# Nanobody swaps on the helical face of a UPF0147 family protein

An asparagine on one of the target's helices stood out in the starting model, where it hydrogen-bonded to the backbone of the binder's CDR3 loop. The target was a UPF0147 family protein from a Candidatus Woesearchaeota archaeon, and the binder a 125-residue nanobody. All structures and outcomes here were computed, not measured.

Target sequence: MIAKLQENINEILKALASLKEDESVPKNIRAKIEEIIVILNEDSDISGKVGKSLHTLDEVSEDLNIQPFIRTQIWNITSMLEKLNH

Starting nanobody: DVQLVESGGGLVQPGGSLRLSCAASGRSISNYVMGWFRQAPGKEREFVVAILLTVIKNDAVSLEGRFTISRDNAKNTVYLQINSLRPEDTAVYYCASSENVDLERAKSPDFYEYWGQGTLVTVSS

This is the structural model for those sequences.
């Protein structure tokens, strides 16, 4: 179970890293992605990390001008994070 | 792709301090996991500390907090500050990097794709 959880977190981290490295992503959005990468790598309980990460993603989603591609990626990452709580 | 060159090793007395440097070239290291390992004669390579962005992963119980990692992205360089040196700290110190951002795996040497040649630290009694 712990190994499967770490694999799921690693998959989320890979998705975040890809989005962070995409130069078409605005700088303020990339900064939020970095915050989530930091949160997920902290030595803390998984429920707390998921909650903080989802909150940060909500802040990104409040930007009405984000590109559809970015919005789709945020939605996908949100879905992966929510599965960690099940 | 990435070349890592360690420096700053040398002979020091017990209780002394050293600052090791790891200069990277080929790519910016700002988004990579950067780690320090050491290998004493006749022993396995041992994890010391790693950093990703602002997050530090260490095994501080065995190292008693004497090892501090830091990074200067403008110089593309990672540092290891070693305080209160002891004879058992004598080892070759290696810098390593990985494109993977999963810091939980950073204690394993197999996690890292690039390694430096090492710098020798000798603590004489």
């Amino acid at each position: 179970m712990i190994a499967k959880l770490q694999e799921n977190i690693n998959e989320i981290l890979k998705a975040l890293a890809s989005l962070k490295e995409d130069e078409s992503v605005p700088k303020n959005i990339r900064a939020k992605i970095e915050e989530i990468i930091v949160i997920l790598n902290e030595d803390s309980d998984i429920s707390g990390k998921v909650g903080k990460s989802l909150h940060t993603l909500d802040e990104v989603s409040e930007d009405l001008n984000i590109q559809p591609f970015i919005r789709t990626q945020i939605w996908n990452i949100t879905s992966m994070l929510e599965k960690l709580n099940h | 792709d990435v070349q890592l060159v360690e420096s700053g090793g040398g002979l020091v007395q017990p209780g002394g301090s050293l600052r090791l440097s790891c200069a990277a070239s080929g790519r910016s290291i700002s988004n990579y996991v950067m780690g320090w390992f050491r290998q004493a004669p006749g022993k396995e390579r041992e994890f010391v500390v790693a950093i990703l962005l602002t997050v530090i992963k260490n095994d501080a119980v065995s190292l008693e907090g004497r090892f501090t990692i830091s990074r200067d992205n403008a110089k593309n360089t990672v540092y290891l500050q070693i305080n209160s040196l002891r004879p058992e700290d004598t080892a070759v110190y290696y810098c390593a990097s990985s494109e993977n951002v999963d810091l939980e795996r950073a204690k394993s040497p197999d996690f890292y794709e690039y390694w430096g040649q090492g710098t020798l630290v000798t603590v004489s009694s």

Numbering is sequential along each chain, not an antibody scheme. The asparagine, target N41, engaged binder V101 and L103, while V101 also lay against target L13 and A17. From CDR2, L53 and V55 covered the area around target V38, and from CDR1, N31 hydrogen-bonded to target K20. Each trial swapped binder residues in the parent, the best design up to that point.

## 1. D102→Y

What D102→Y did to predicted binding was strengthen it, and the swap was kept. In CDR3, aspartate had touched only target L13. Tyrosine spread across N10, L13 and K14, and binder E104 gained a hydrogen bond to target N10. The ring probably covered the helix better than a short carboxylate.

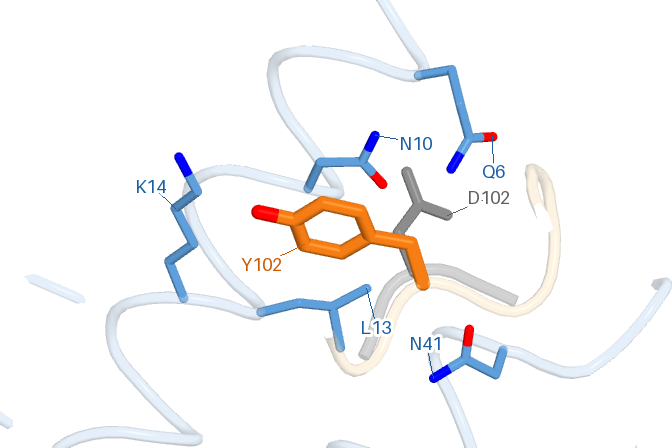
D102→Y near target N10, L13 and K14, with the old side chain gray, the new one orange and target residues blue. Here and below, any dashes link polar atoms that lie close in one sampled model; only those that persist from model to model count as bonds in the text.

## 2. V101→S

With V101→S in place, the binder was predicted to underperform the parent, so valine stayed. It had rested on target L13 and A17, whereas the serine variant could not be placed reliably. A small hydroxyl side chain presumably suited this nonpolar patch poorly.

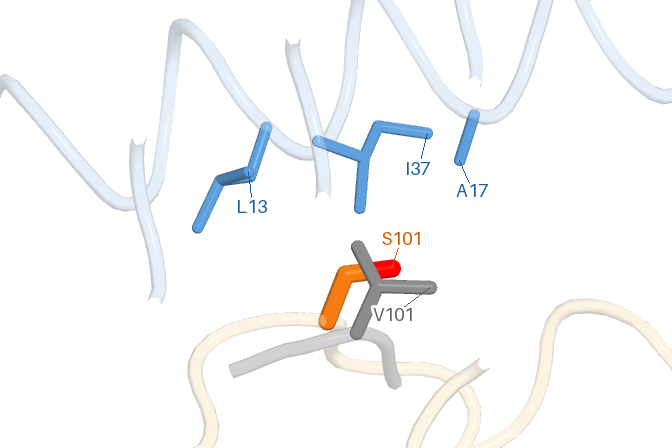
V101→S beside target L13, A17 and I37.

## 3. L52→T/L103→Q

For predicted binding, L52→T/L103→Q was strongly detrimental and was dropped. Binder L52 in CDR2 had grazed target I37 and N41, and binder L103 had packed against N41. The variant's pose was uncertain. Both swaps added polarity, and neither could be blamed alone.

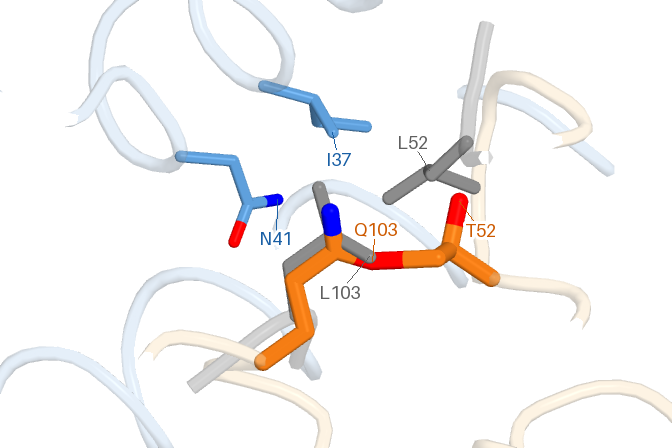
L52→T/L103→Q with target I37 and N41.

## 4. T54→V

T54→V greatly weakened modelled binding and was discarded. The CDR2 threonine had only brushed target V38, yet the similarly sized valine left no dependable pose. The contacts did not explain this, though the hydroxyl may have supported the loop's shape.

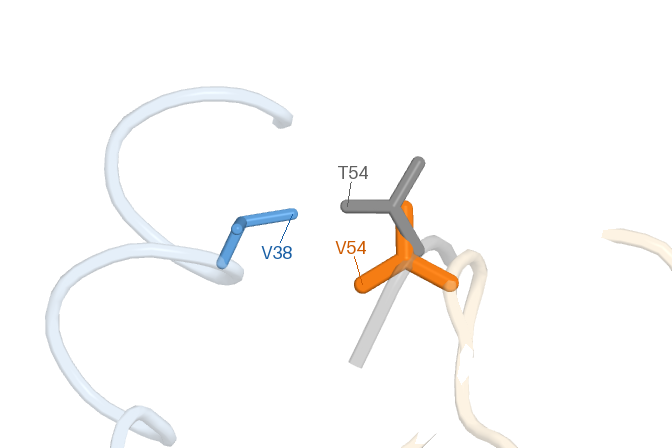
T54→V laid onto the parent's pose, near target V38.

## 5. L52→S/T54→R

Carrying L52→S/T54→R, the binder fell far below the parent in the predictions, and both swaps were dropped. The original residues had skimmed target I37, V38 and N41, and the variant had no clear placement. Either swap might have disturbed CDR2 itself.

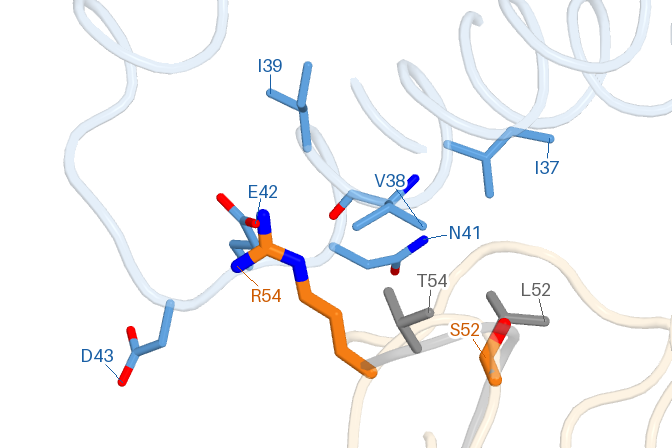
L52→S/T54→R overlaid on the parent's pose, by target I37, V38 and N41.

## 6. L103→K

As far as computed binding went, L103→K was very harmful, and leucine stayed. It had packed against target N41 while its backbone hydrogen-bonded there. Lysine gave no trustworthy pose, suggesting that a flexible, charged chain was a poor substitute for a branched hydrocarbon.

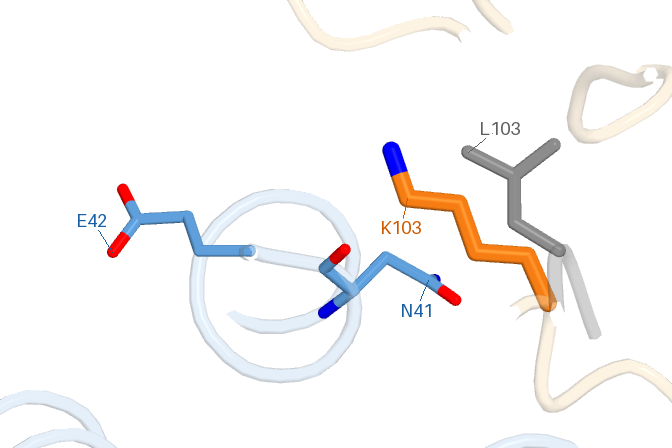
L103→K next to target N41 and E42.

## 7. V55→N

V55→N sharply reduced predicted binding and was not kept. Valine had sat against target V38, while the asparagine variant could not be positioned with confidence. A polar amide probably spoiled that nonpolar pairing.

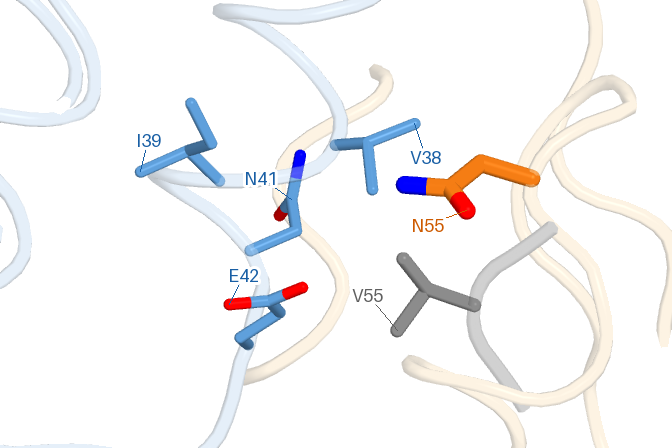
V55→N superimposed on the parent's pose, near target V38 and N41.

## 8. E104→K

With E104→K, the binder was expected to bind less well than the parent, which stood. The CDR3 glutamate had touched target Q6 and hydrogen-bonded to N10. Lysine reversed the charge and could not accept such a bond, although an uncertain pose left the cause open.

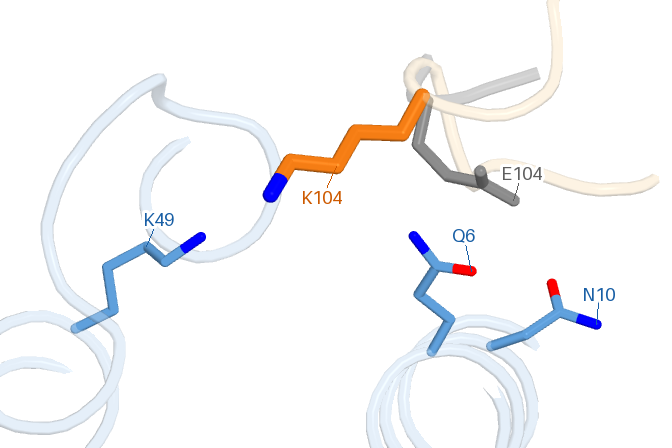
E104→K with target Q6, N10 and K49.

## 9. V101→P

For modelled binding, V101→P was highly beneficial and was carried forward. Proline retained the contacts with target L13 and A17 and the backbone bond to N41, and added K14. Binder N31 and V55 gained packing on target K20 and N41, respectively. The ring plausibly stiffened CDR3 while keeping the position compact and nonpolar.

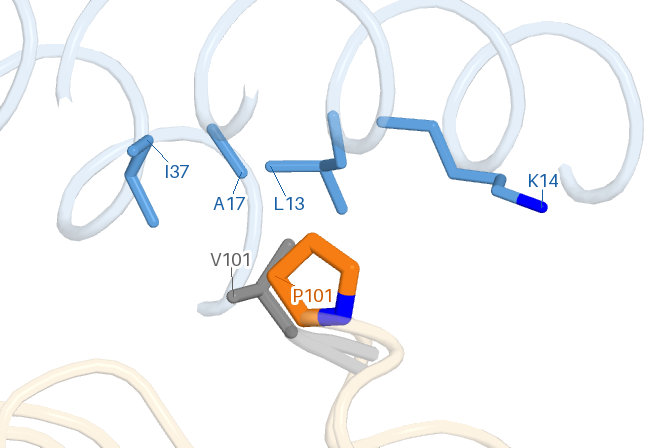
V101→P among target L13, K14, A17 and I37.

## 10. L53→Y

L53→Y strengthened predicted binding and entered the parent. Tyrosine met the same target residues as leucine, E34, I37 and V38, while binder N31 lost its packing on target K20. No new partner explained the gain, but the flat ring may have fitted that surface better.

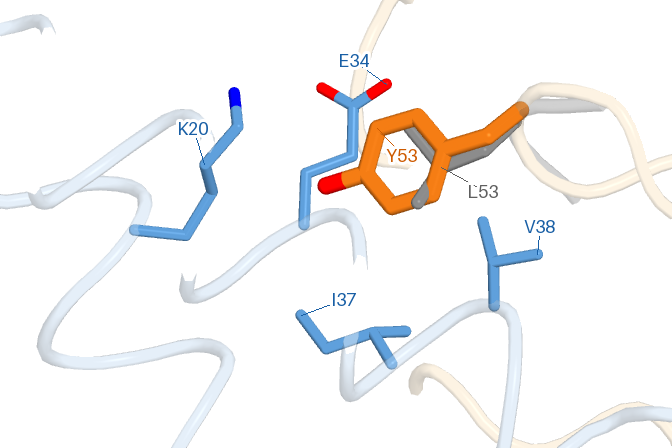
L53→Y beside target E34, I37 and V38.

## 11. Y32→R/L103→I

With Y32→R/L103→I in place, the binder was predicted to outbind the parent, and replaced it. In CDR1, Y32 had lacked a steady partner, whereas arginine formed a salt bridge with target E21. Isoleucine preserved leucine's packing and backbone bond at target N41.

Elsewhere in CDR3, N100 gained a hydrogen bond to target N10, Y102 traded target K14 for Q6 and I9, and E104 let go of target Q6 and N10. Neither swap could take sole credit.

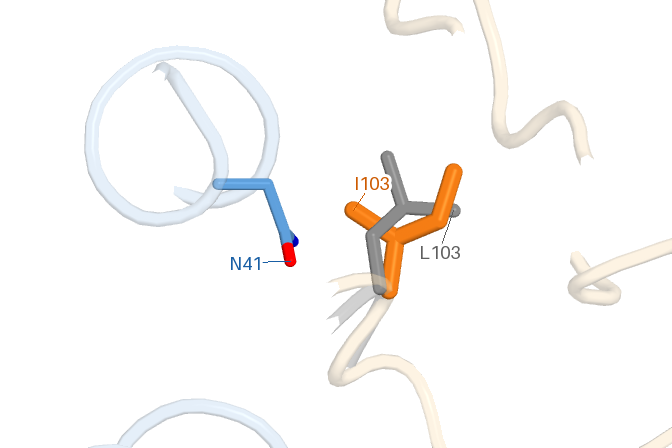
L103→I next to target N41.

## 12. P101→E

In terms of computed binding, P101→E was severely detrimental, so proline stayed. Glutamate kept target A17 and the N41 backbone bond, but exchanged L13 and K14 for I37 and a salt bridge with K20. It also approached the like-charged target E21, and binder N31 and R32 lost their contacts. Repulsion and lost packing probably outweighed the new bridge.

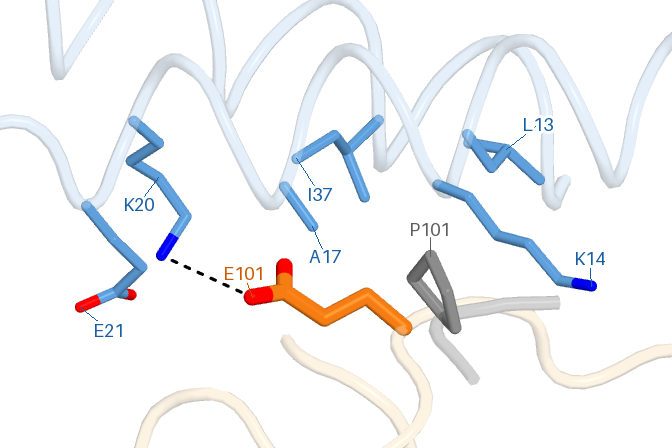
P101→E among target L13, A17, K20 and E21.

## 13. Y53→W

What Y53→W did to predicted binding was weaken it greatly, and tyrosine remained. Tryptophan still covered target E34, I37 and V38, and reached K20 too. The contacts offered no explanation, though the larger ring may have fitted awkwardly.

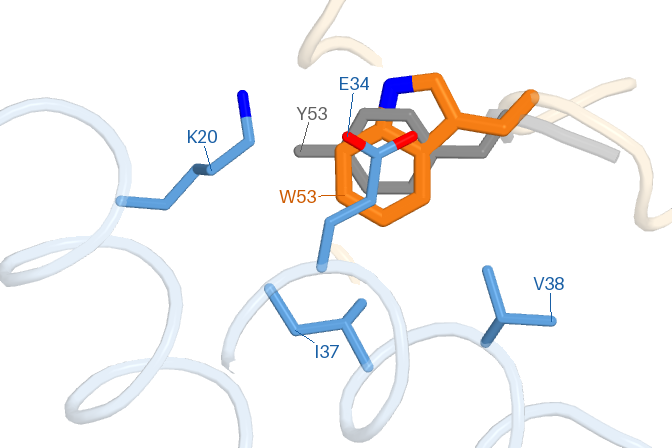
Y53→W with target K20, E34, I37 and V38.

## 14. N100→L/I103→N

With N100→L/I103→N, the binder trailed the parent badly in the predictions and was set aside. Leucine lost the hydrogen bond to target N10 and only grazed K14. Binder N103 kept the contacts with target N41 and added a bond to its backbone. However, the pose shifted, and binder Y102 left target Q6 and I9. Either swap could have been responsible.

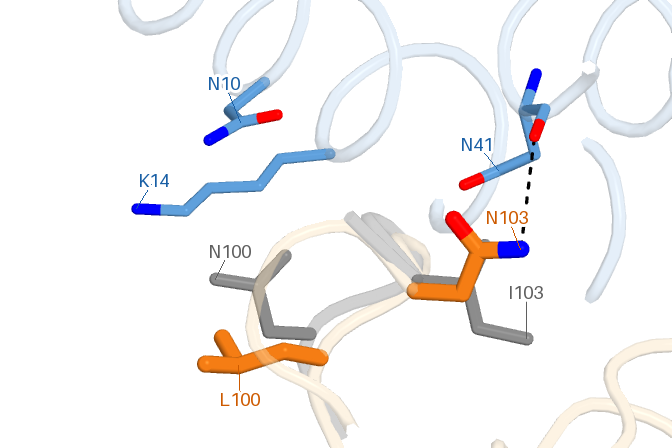
N100→L/I103→N near target N10, K14 and N41.

## 15. N31→H/N100→Y

For expected binding, N31→H/N100→Y was very damaging, and neither swap was kept. Histidine held the hydrogen bond to target K20 but lost E21. Tyrosine replaced the bond to target N10 with packing on N10 and K14. Binder R32 lost its salt bridge, and P101 lost target K14. One or both rings may have been too bulky.

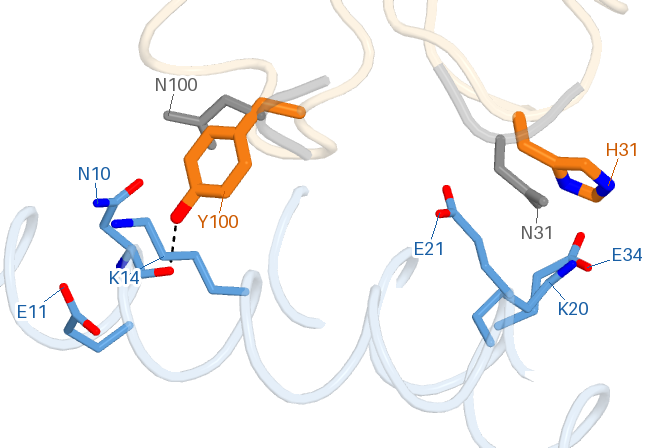
N31→H/N100→Y with target N10, K14, K20 and E21.

## 16. Y102→R

Y102→R cut modelled binding steeply, so tyrosine stayed. Its ring had spanned target Q6, I9, N10 and L13, and arginine yielded no reliable pose. Since aspartate had also done worse here, the patch seemed to prefer an aromatic ring to either charge.

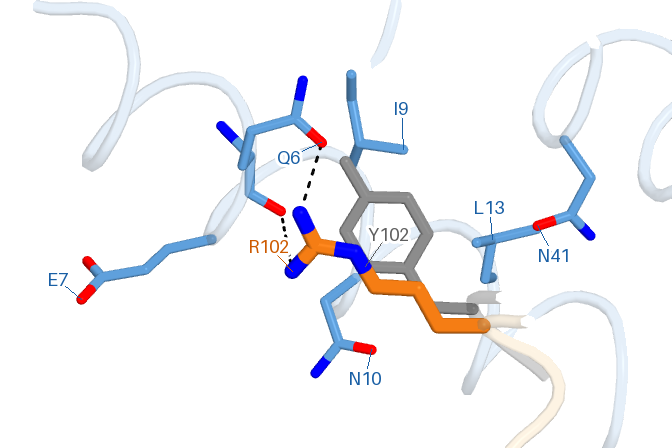
Y102→R beside target Q6, I9, N10 and L13.

## 17. N31→W

Bearing N31→W, the binder was predicted to fall far short of the parent, which was retained. Tryptophan lay against target K20 and E21 without asparagine's hydrogen bond. Binder L52 gained target N41, but R32, V55 and P101 lost target E21, V38 and K14, respectively. The bulk probably unsettled the wider interface.

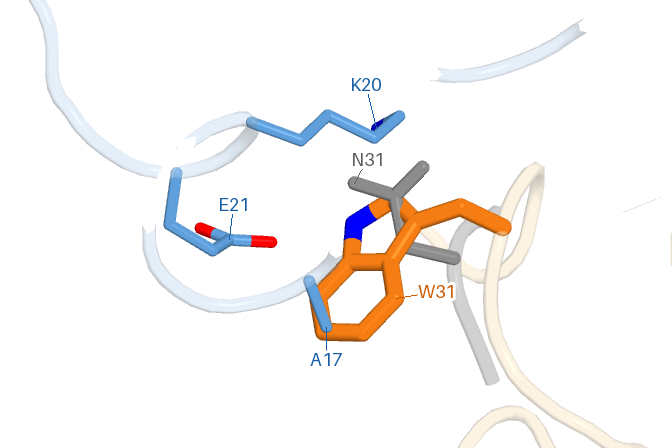
N31→W near target A17, K20 and E21.

## 18. R32→K

As far as predicted binding went, R32→K was about neutral, and arginine stayed. Lysine made no steady contact, so the salt bridge with target E21 vanished, and binder E99 now lay near that like charge. The bridge therefore seemed dispensable, and its loss alone was unlikely to explain earlier setbacks.

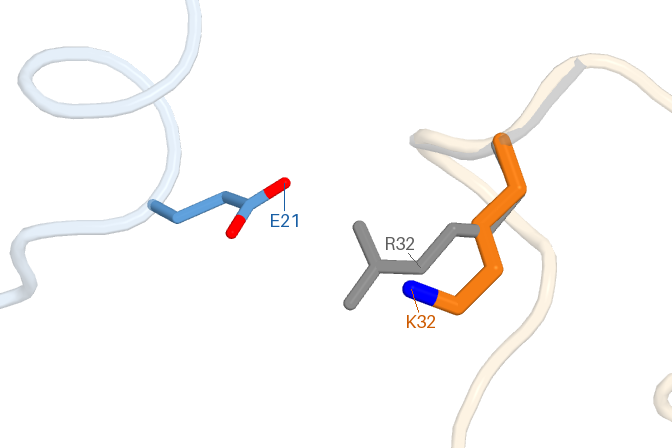
R32→K beside target E21.

## 19. Y53→A/P101→I

Y53→A/P101→I greatly weakened computed binding and was discarded. Alanine lost target I37 and scarcely reached E34 and V38. Isoleucine kept target L13, K14 and the N41 bond, added a backbone bond to N10, and lost A17. Binder N31 and L52 gained contacts, while R32 lost its bridge. Reduced CDR2 coverage, a looser CDR3, or both could have caused the decline.

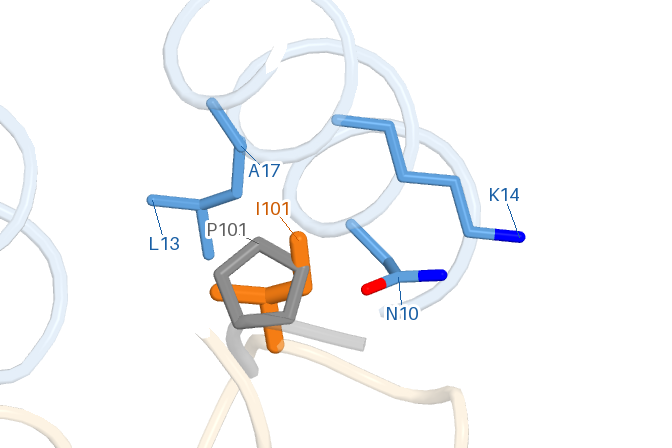
P101→I among target N10, L13, K14 and A17.

## The resulting design

The best design came from trial 11 and carried Y32→R/L53→Y/V101→P/D102→Y/L103→I. It was predicted to bind far better than the start, with a confidently modelled interface in which binder R105 also hydrogen-bonded to target N10.

Final nanobody: DVQLVESGGGLVQPGGSLRLSCAASGRSISNRVMGWFRQAPGKEREFVVAILYTVIKNDAVSLEGRFTISRDNAKNTVYLQINSLRPEDTAVYYCASSENPYIERAKSPDFYEYWGQGTLVTVSS

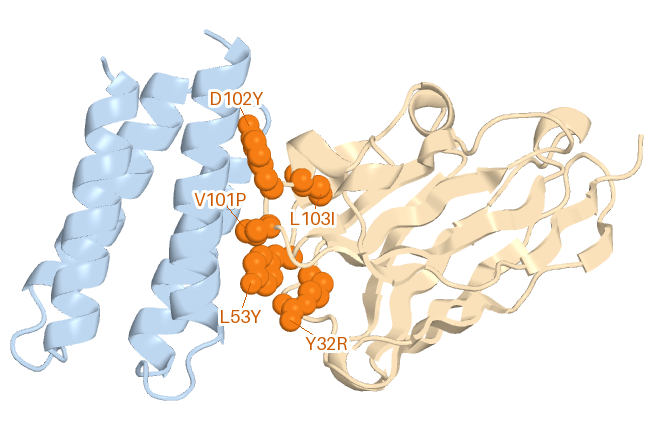
The final complex, with the target pale blue, the binder pale orange and side chains that differ from the start as orange spheres.

## What this target wanted from a binder

The predictions favored a CDR3 with compact, nonpolar proline at 101 over target L13 and A17, tyrosine at 102 along the helix from Q6 to L13, and a branched hydrophobic residue at 103. The backbone at 101 and 103 held target N41. In CDR2, they favored tyrosine at 53 over target E34, I37 and V38, with valine at 55 against V38 and N41.

Small hydrogen-bonding residues suited the polar edges: binder N31 for target K20 and, less certainly, binder N100 for target N10. Binder position 32 accepted arginine or lysine.

On the binder, the predictions argued against serine or glutamate at 101, charge at 102 or 103, lysine at 104, asparagine at 55 and tryptophan at 31 or 53. They also favored leaving T54, and possibly L52, alone, even though both made little contact with the target.